# Tuning a minibinder against an actinomycete dihydrofolate reductase

The surface this binder covered was a broad patch of helices and loops on an actinomycete dihydrofolate reductase, with hydrophobic side chains in the middle and charged and polar groups around them. The binder was a 64-residue design with three helices and an N-terminal loop.

Target sequence: MSGFGTERDSLDDGRRPGRPASIRMMWAQTSDGVIGDGATMPWHIPEDLAHFKATTMGAPVIMGRRTWDSLPERFRPLPGRRNVVLSRSLTPEDVPGAELAHSLDAALDLLGDVPVAWIIGGGRVYRDALRLADECEVTEVDGVYEIDTPVRAPELLGWTPVRKGEWTVSSSGPRFRFTTWRPRSDDDF

Starting binder sequence: MKPPVPLYTARELTEVFELLADYALEDPENLDEATRIAMRYLPELTYEEAKKRVEQYMEALRNA

A model of the two together, with the target as the first chain:
């Protein structure tokens, strides 16, 4: 059963006042859904770097504290993008060059009415954002790797792929493809 | 600067290598420092393996 908001959403050109018009997530994963490891990463896809940079440049990016801490201090924040760091305990002085938000909802309110915001990790942030996100850009790496303490992508239950790129052999060896996912909408009926 | 906590996602490493590859693209003399920083994130790599990885990311950015 569809609600009354469908026609209003079209007239609003897809934007929501007070928050980003589109809330998107981006990650890379193996065939069995692994996005990370506690010690090493046995694969890499240089083409995914170019994809990430091109896709996010000029848009705000939202990340958890661990992801912020992973960036070399000398080189952070990610250039050309507003960096928003999620932490309940940090202060703005702890994240020079970035903006601090104590929750995902606060981050979205802080960003305001921008066309798109990108959630770029880590695993807990992806899981927390799943109910808010409009789109996931997933780089699929064709393979299963032995990983001691895997970090996994959120399960995309109730989501459907709307675009699948062609499988490509990376310059680093593995096959990969870019896939776009969106929530299945009641309005699609 | 101390290396970060070793729990990395592929996204986090991609973000690190964006910064390193851009730095190396600014000036060829930066490649050595970018390589040494990469080794802190991936300590199992030799210098030549880390350099090759930074160079692969540089090439991906050039072709984008």
């Amino acid at each position: 059963m569809s609600g009354f908001g469908t026609e209003r959403d079209s007239l609003d050109d897809g934007r929501r006042p007070g928050r980003p018009a589109s809330i998107r997530m981006m990650w890379a994963q193996t065939s069995d859904g692994v996005i990370g490891d506690g010690a090493t990463m046995p694969w890499h896809i240089p083409e995914d770097l170019a994809h990430f940079k091109a896709t996010t440049m000029g848009a705000p990016v939202i990340m958890g504290r661990r992801t912020w801490d992973s960036l070399p201090e000398r080189f952070r924040p990610l250039p050309g993008r507003r960096n928003v760091v999620l932490s309940r305990s940090l202060t703005p002085e702890d994240v020079p060059g970035a903006e601090l938000a104590h929750s995902l909802d606060a981050a979205l309110d802080l960003l305001g009415d921008v066309p798109v915001a990108w959630i770029i990790g880590g695993g807990r942030v992806y899981r927390d954002a799943l109910r808010l996100a409009d789109e996931c850009e997933v780089t699929e790496v064709d393979g299963v790797y032995e990983i001691d303490t895997p970090v996994r992508a959120p399960e995309l239950l109730g989501w459907t792929p709307v675009r699948k790129g062609e499988w490509t052999v990376s310059s680093s060896g593995p096959r990969f493809r870019f896939t776009t996912w969106r929530p299945r909408s009641d309005d699609d009926f | 600067m101390k290396p970060p906590v070793p729990l990395y996602t592929a996204r986090e490493l991609t973000e690190v290598f964006e910064l390193l590859a851009d730095y190396a693209l600014e000036d060829p003399e930066n490649l050595d420092e970018a390589t040494r920083i990469a080794m802190r994130y991936l300590p199992e790599l030799t210098y030549e393996e880390a350099k090759k990885r930074v160079e692969q990311y540089m090439e991906a950015l050039r072709n984008a």

Binder helix 1 lay across the patch, with helix 2 beside the target's S70 to F75 stretch and helix 3 beside its H44 to L49 stretch. All structures and outcomes here came from computation, and nothing was measured at the bench. Each trial made one mutation in the parent, meaning the best design up to that point.

## Trial 1: Y41R

Under Y41R, predicted affinity moved sharply downward. On binder helix 2, Y41 had rested against the target's S70 and P72 and hydrogen bonded to the S70 backbone. Arginine kept the hydrogen bond but lost the close packing, and binder R11 lost contact with target M26. A flexible, charged chain was probably a poor substitute for a flat ring here, even with the polar contact intact.

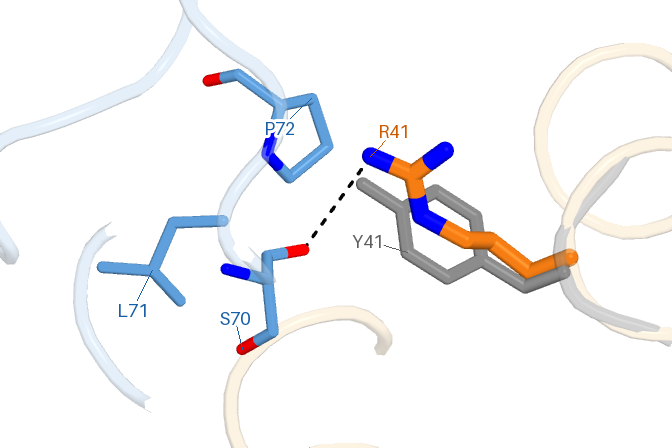
Y41R beside target S70, L71 and P72, with the old side chain gray, the new one orange and target residues blue. Throughout, dashed lines are the polar contacts of just the one model drawn; the discussion ignores those that don't recur across predictions.

## Trial 2: E18D

Predicted affinity was reduced after E18D. In binder helix 1, E18 had lain along target L49 and K53 while forming a salt bridge with R81. Aspartate kept L49 and R81 and traded the packing against K53 for a salt bridge to it, while binder E12 came away from target S70. The added charge pair did not pay off, perhaps because aspartate has less aliphatic surface and favors a helix less than glutamate does.

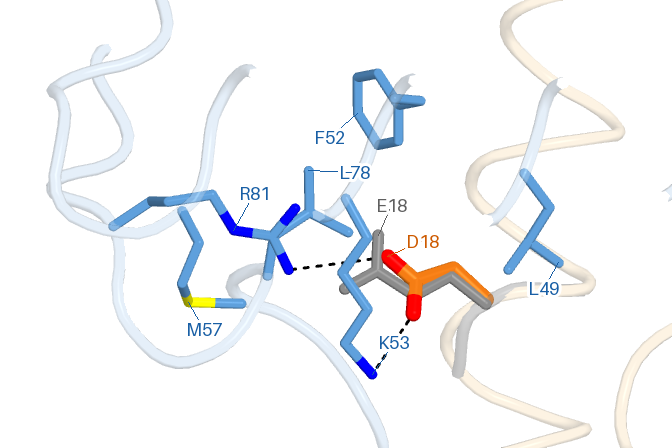
E18D with target L49, K53 and R81 among the surrounding residues.

## Trial 3: T9I

Where T9I was made, predicted affinity fell steeply. T9, in the binder loop just before helix 1, had sat against target I35 and G36. The isoleucine variant could not be placed reliably, so there were no new contacts to compare. Threonine often caps the start of a helix with its hydroxyl, and losing such a cap is one possible explanation.

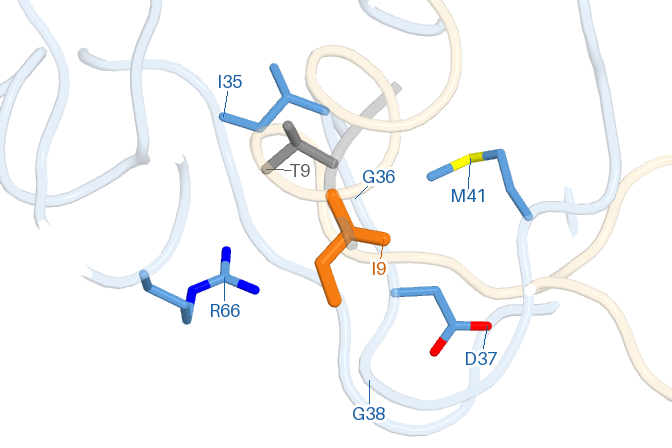
T9I near target I35 and G36, with the variant overlaid on the parent's pose.

## Trial 4: V16Y

With V16Y in place, the target was predicted to be engaged less well than by the parent. V16 in binder helix 1 had touched target L71 and P72, whereas tyrosine reached only P72. Nearby, binder Y8 gained contacts with target R66, and binder L19 met P72 as binder Y41 left it. Binder R53 also lost its hydrogen bond to target H44. The reshuffling suggests that the ring was too bulky for valine's niche.

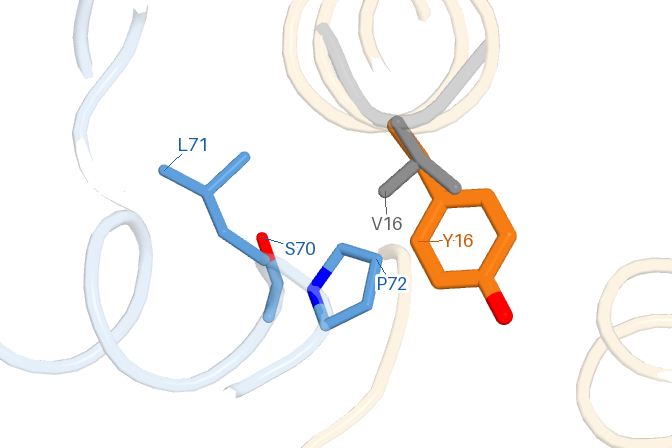
V16Y next to target S70, L71 and P72.

## Trial 5: E18P

For E18P, computed binding was much lower. The glutamate's contacts with target L49, K53 and R81 gave way to a complex with no dependable geometry. Proline removes both the charge and a backbone hydrogen bond donor, so it probably distorted binder helix 1. Together with E18D, this suggested that the position suits a long, helix-friendly acid.

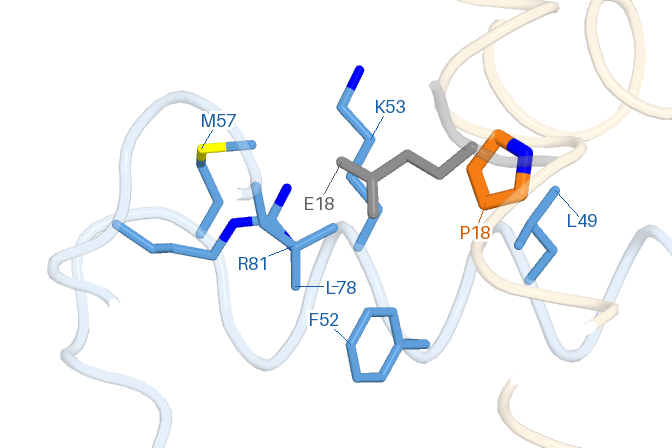
E18P in the neighborhood of target L49, K53 and R81.

## Trial 6: E12F

Under E12F, modelled affinity moved downward. E12 in binder helix 1 had formed a salt bridge with target R66, hydrogen bonded to T67, and rested against T67 and S70. Phenylalanine retained only the S70 contact, and the bond between binder R53 and target H44 disappeared too. The likely problem was that a nonpolar ring had nothing to offer these polar partners.

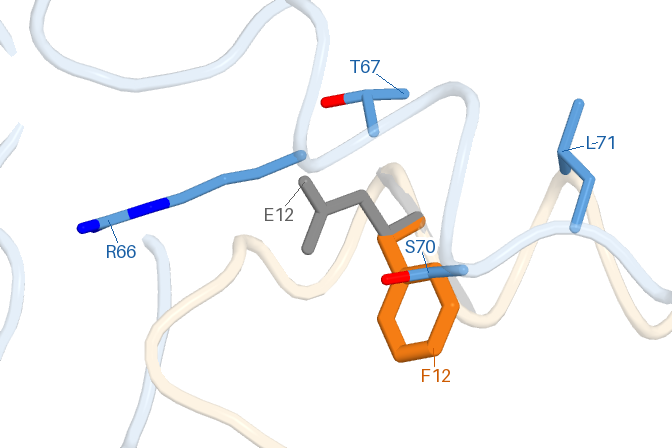
E12F alongside target R66, T67, S70 and L71.

## Trial 7: L19V

Predicted affinity after L19V was greatly reduced. From binder helix 1, L19 had reached into a hydrophobic cluster of target L71, F75 and L78. Valine contacted none of them and merely grazed M57, which points to a shifted binding pose. Being shorter and branched close to the backbone, it probably could not anchor the helix in that cluster.

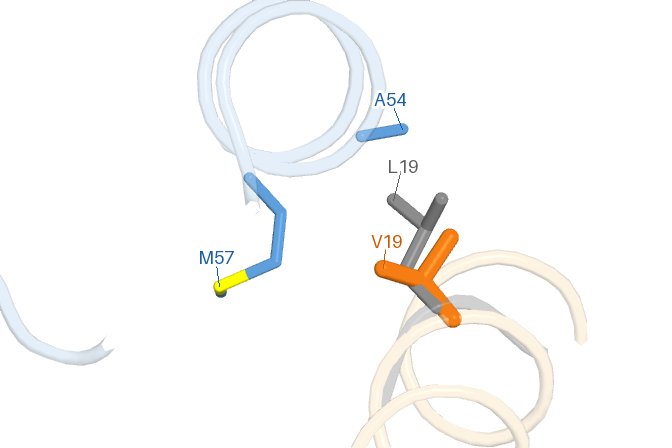
L19V near target A54 and M57, with the parent overlaid on the variant's pose.

## Trial 8: L61T

Where L61T was made, predicted affinity was essentially preserved. L61, near the end of binder helix 3, had leaned on target L49. Threonine only brushed L49 and K53, while binder A64 picked up a contact with target A50. Either the leucine contributed little or the new contact compensated. The mutation was not carried forward.

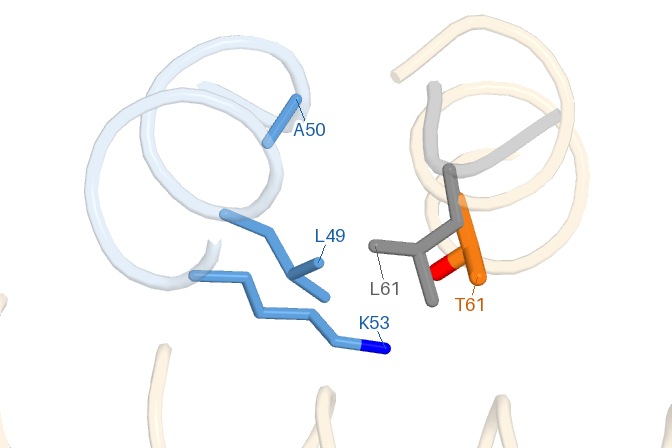
L61T facing target L49, A50 and K53.

## Trial 9: E44L

With E44L in place, the target was predicted to be engaged far worse than by the parent. E44, in the binder loop after helix 2, had made only glancing contact with target T40, yet the leucine variant had no trustworthy placement. The contacts do not explain so large an effect.

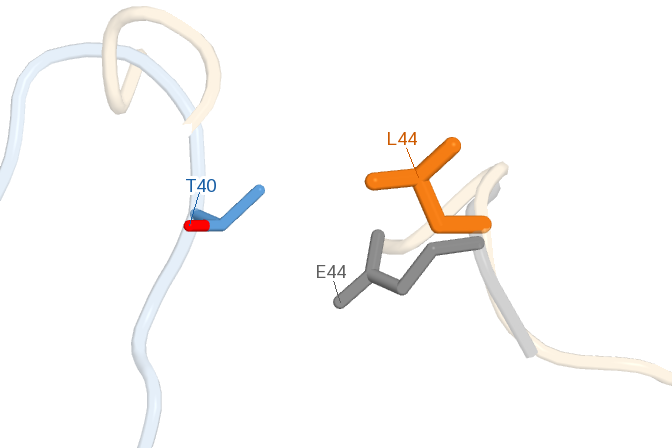
E44L near target T40, with the variant superimposed on the parent's pose.

## Trial 10: P4M

For P4M, predicted binding was about steady. Neither proline nor methionine made lasting contact with the target from this part of the binder's N-terminal loop. Binder R11 lost its contact with target M26 at no evident cost, so the same loss was unlikely to explain the Y41R result. The parent kept P4.

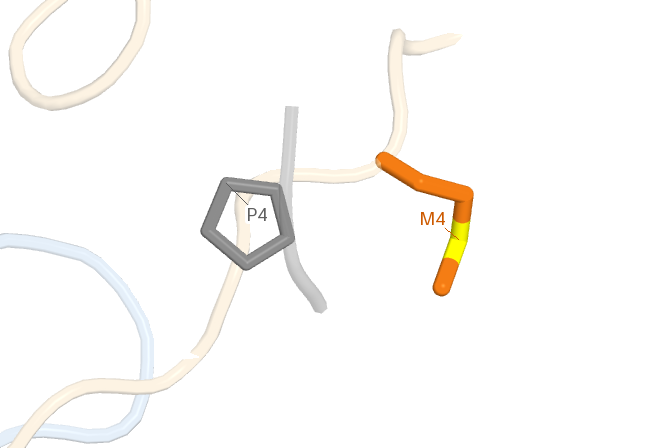
P4M with the parent overlaid on the variant's pose and no target residue close enough to draw.

## Trial 11: A60W

Under A60W, computed affinity moved far downward. A60 in binder helix 3 had fitted against target P46, and with tryptophan the complex could not be modelled with any certainty. A methyl group lets a helix approach its partner closely, and there was probably no room for an indole ring.

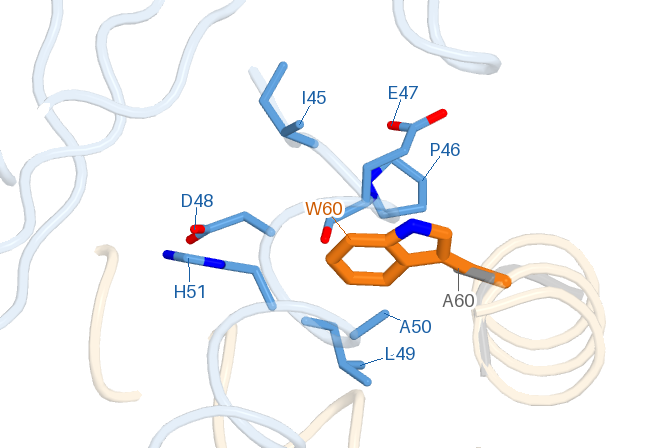
A60W beside target P46 and its neighbors, with the variant overlaid on the parent's pose.

## Trial 12: L7Q

Predicted affinity after L7Q was practically unchanged. L7 in the binder's N-terminal loop had touched target G38 and R66, with a backbone hydrogen bond to R66. Glutamine kept that bond and the G38 contact, exchanged packing against R66 for D37, and added a hydrogen bond to T149. The backbone may matter more than the side chain here. L7 stayed in the parent.

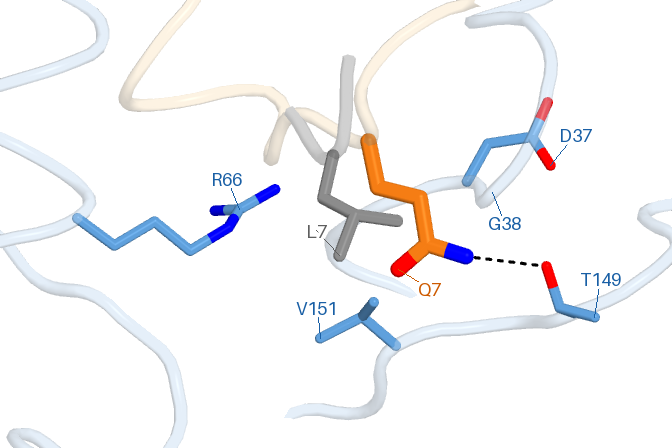
L7Q among target D37, G38, R66, T149 and V151.

## Trial 13: Y8E

Where Y8E was made, predicted affinity climbed. Y8 in the binder's N-terminal loop had rested on target S70 and shared a backbone hydrogen bond with D37. Glutamate kept that bond but turned toward target G122 and V151 and hydrogen bonded to the backbone of G123. The contact between binder R11 and target M26 dropped out.

G123 lies at the start of a target helix, where free backbone NH groups tend to welcome a negative charge, which plausibly explains the gain. The Y8E design became the parent.

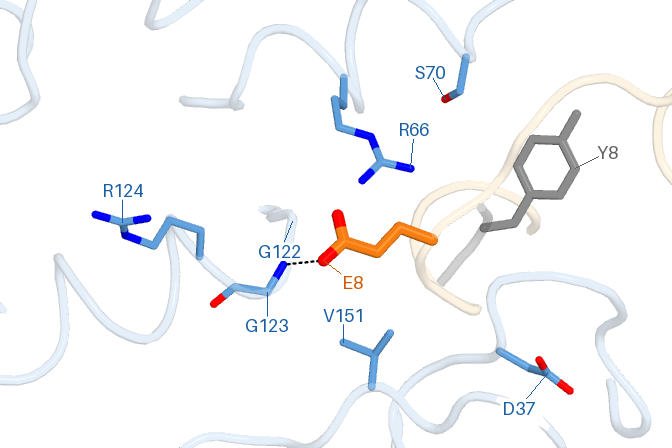
Y8E with target D37, S70, G122, G123 and V151 among the nearby residues.

## Trial 14: L20R

With L20R in place, the target was predicted to be engaged much less well than by the new parent. L20 in binder helix 1 had only skimmed target F75, and the arginine variant gave no credible complex. So light a contact does not account for the drop. The leucine may have supported the binder's own core, where a charge would be disruptive.

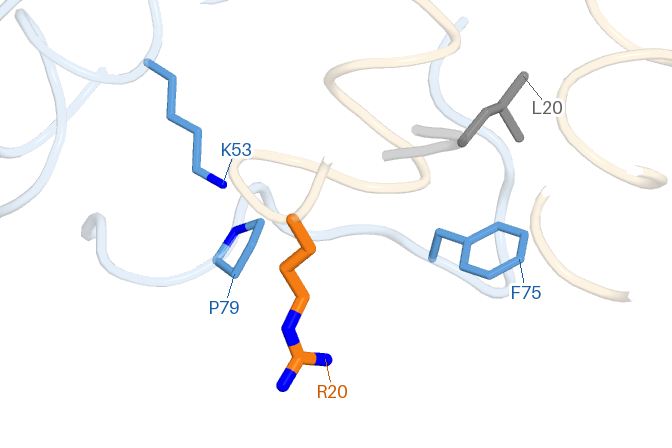
L20R near target K53, F75 and P79, with the variant superimposed on the parent's pose.

## Trial 15: V5T

For V5T, modelled binding held roughly steady. V5 in the binder's N-terminal loop had just reached target S70. Threonine settled against D69 and hydrogen bonded to its backbone, while binder L19 gained target P72 and binder V16 lost target L71. A hydrogen bond at the edge of an interface competes with water, which may be why this one added little. V5 was retained.

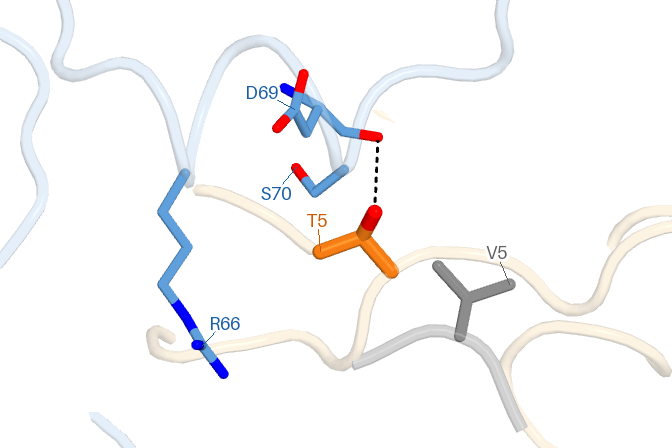
V5T beside target R66, D69 and S70.

## Trial 16: E15M

Under E15M, predicted affinity moved upward. E15 in binder helix 1 had held a carboxylate against the hydrophobic target residues F52 and L78, with no salt bridge to offset it. Methionine kept those contacts and extended to T67, L71 and I120. Relative to the parent, binder T14 gained contact with target F52, and binder V16 lost L71. A flexible nonpolar chain probably filled this pocket better and avoided the cost of burying a charge. E15M was kept.

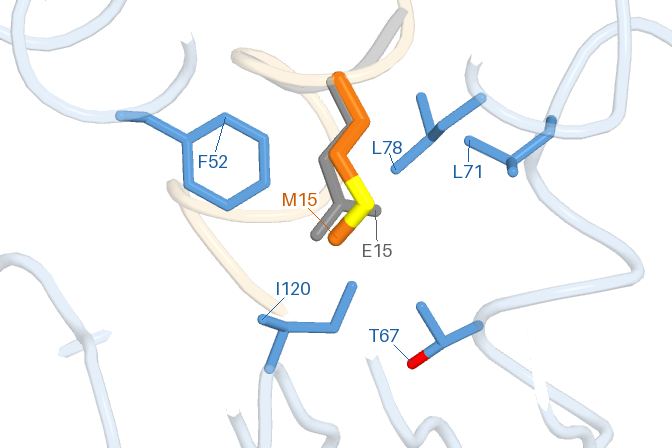
E15M surrounded by target F52, T67, L71, L78 and I120.

## The resulting design

The best design overall carried Y8E/E15M. It was predicted to bind far better than the starting binder, and its interface was modelled with confidence.

Final binder sequence: MKPPVPLETARELTMVFELLADYALEDPENLDEATRIAMRYLPELTYEEAKKRVEQYMEALRNA

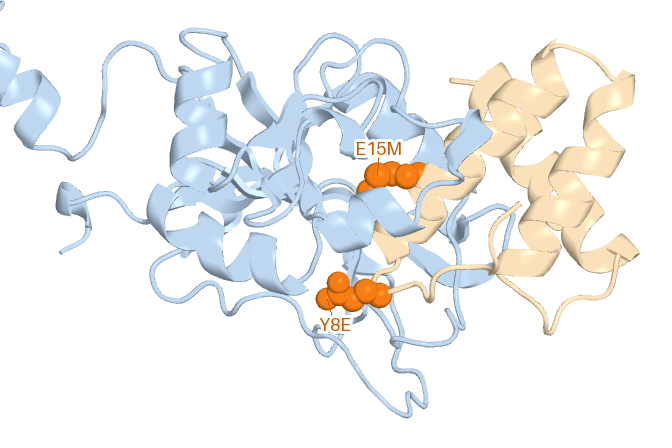
The final complex, with the target pale blue, the binder pale orange and the mutated side chains shown as orange spheres.

## What this target wants from a binder

The predictions favored a hydrophobic center on binder helix 1: methionine at 15 for the pocket around target F52, L78 and I120, leucine at 19 for L71, F75 and L78, and a compact valine at 16 against P72. Around that center they favored glutamates at binder positions 8, 12 and 18, meeting the target's G123 backbone, T67 and R81 respectively. On the flanking helices, they preferred tyrosine at 41 beside target S70 and a small residue at 60 against target P46.

The final model also used binder R11, D22 and E33 in salt bridges with target D48, K53 and R74, though those positions were never varied. Binder positions 4, 5, 7 and 61 each tolerated the one substitution tried.

The predictions argued against bulky rings at binder positions 12, 16 and 60, a charge at 15, 20 or 41, shortening L19 or E18, and proline at 18. They also favored leaving binder T9 and E44 alone, since a modest target contact did not make a residue safe to replace.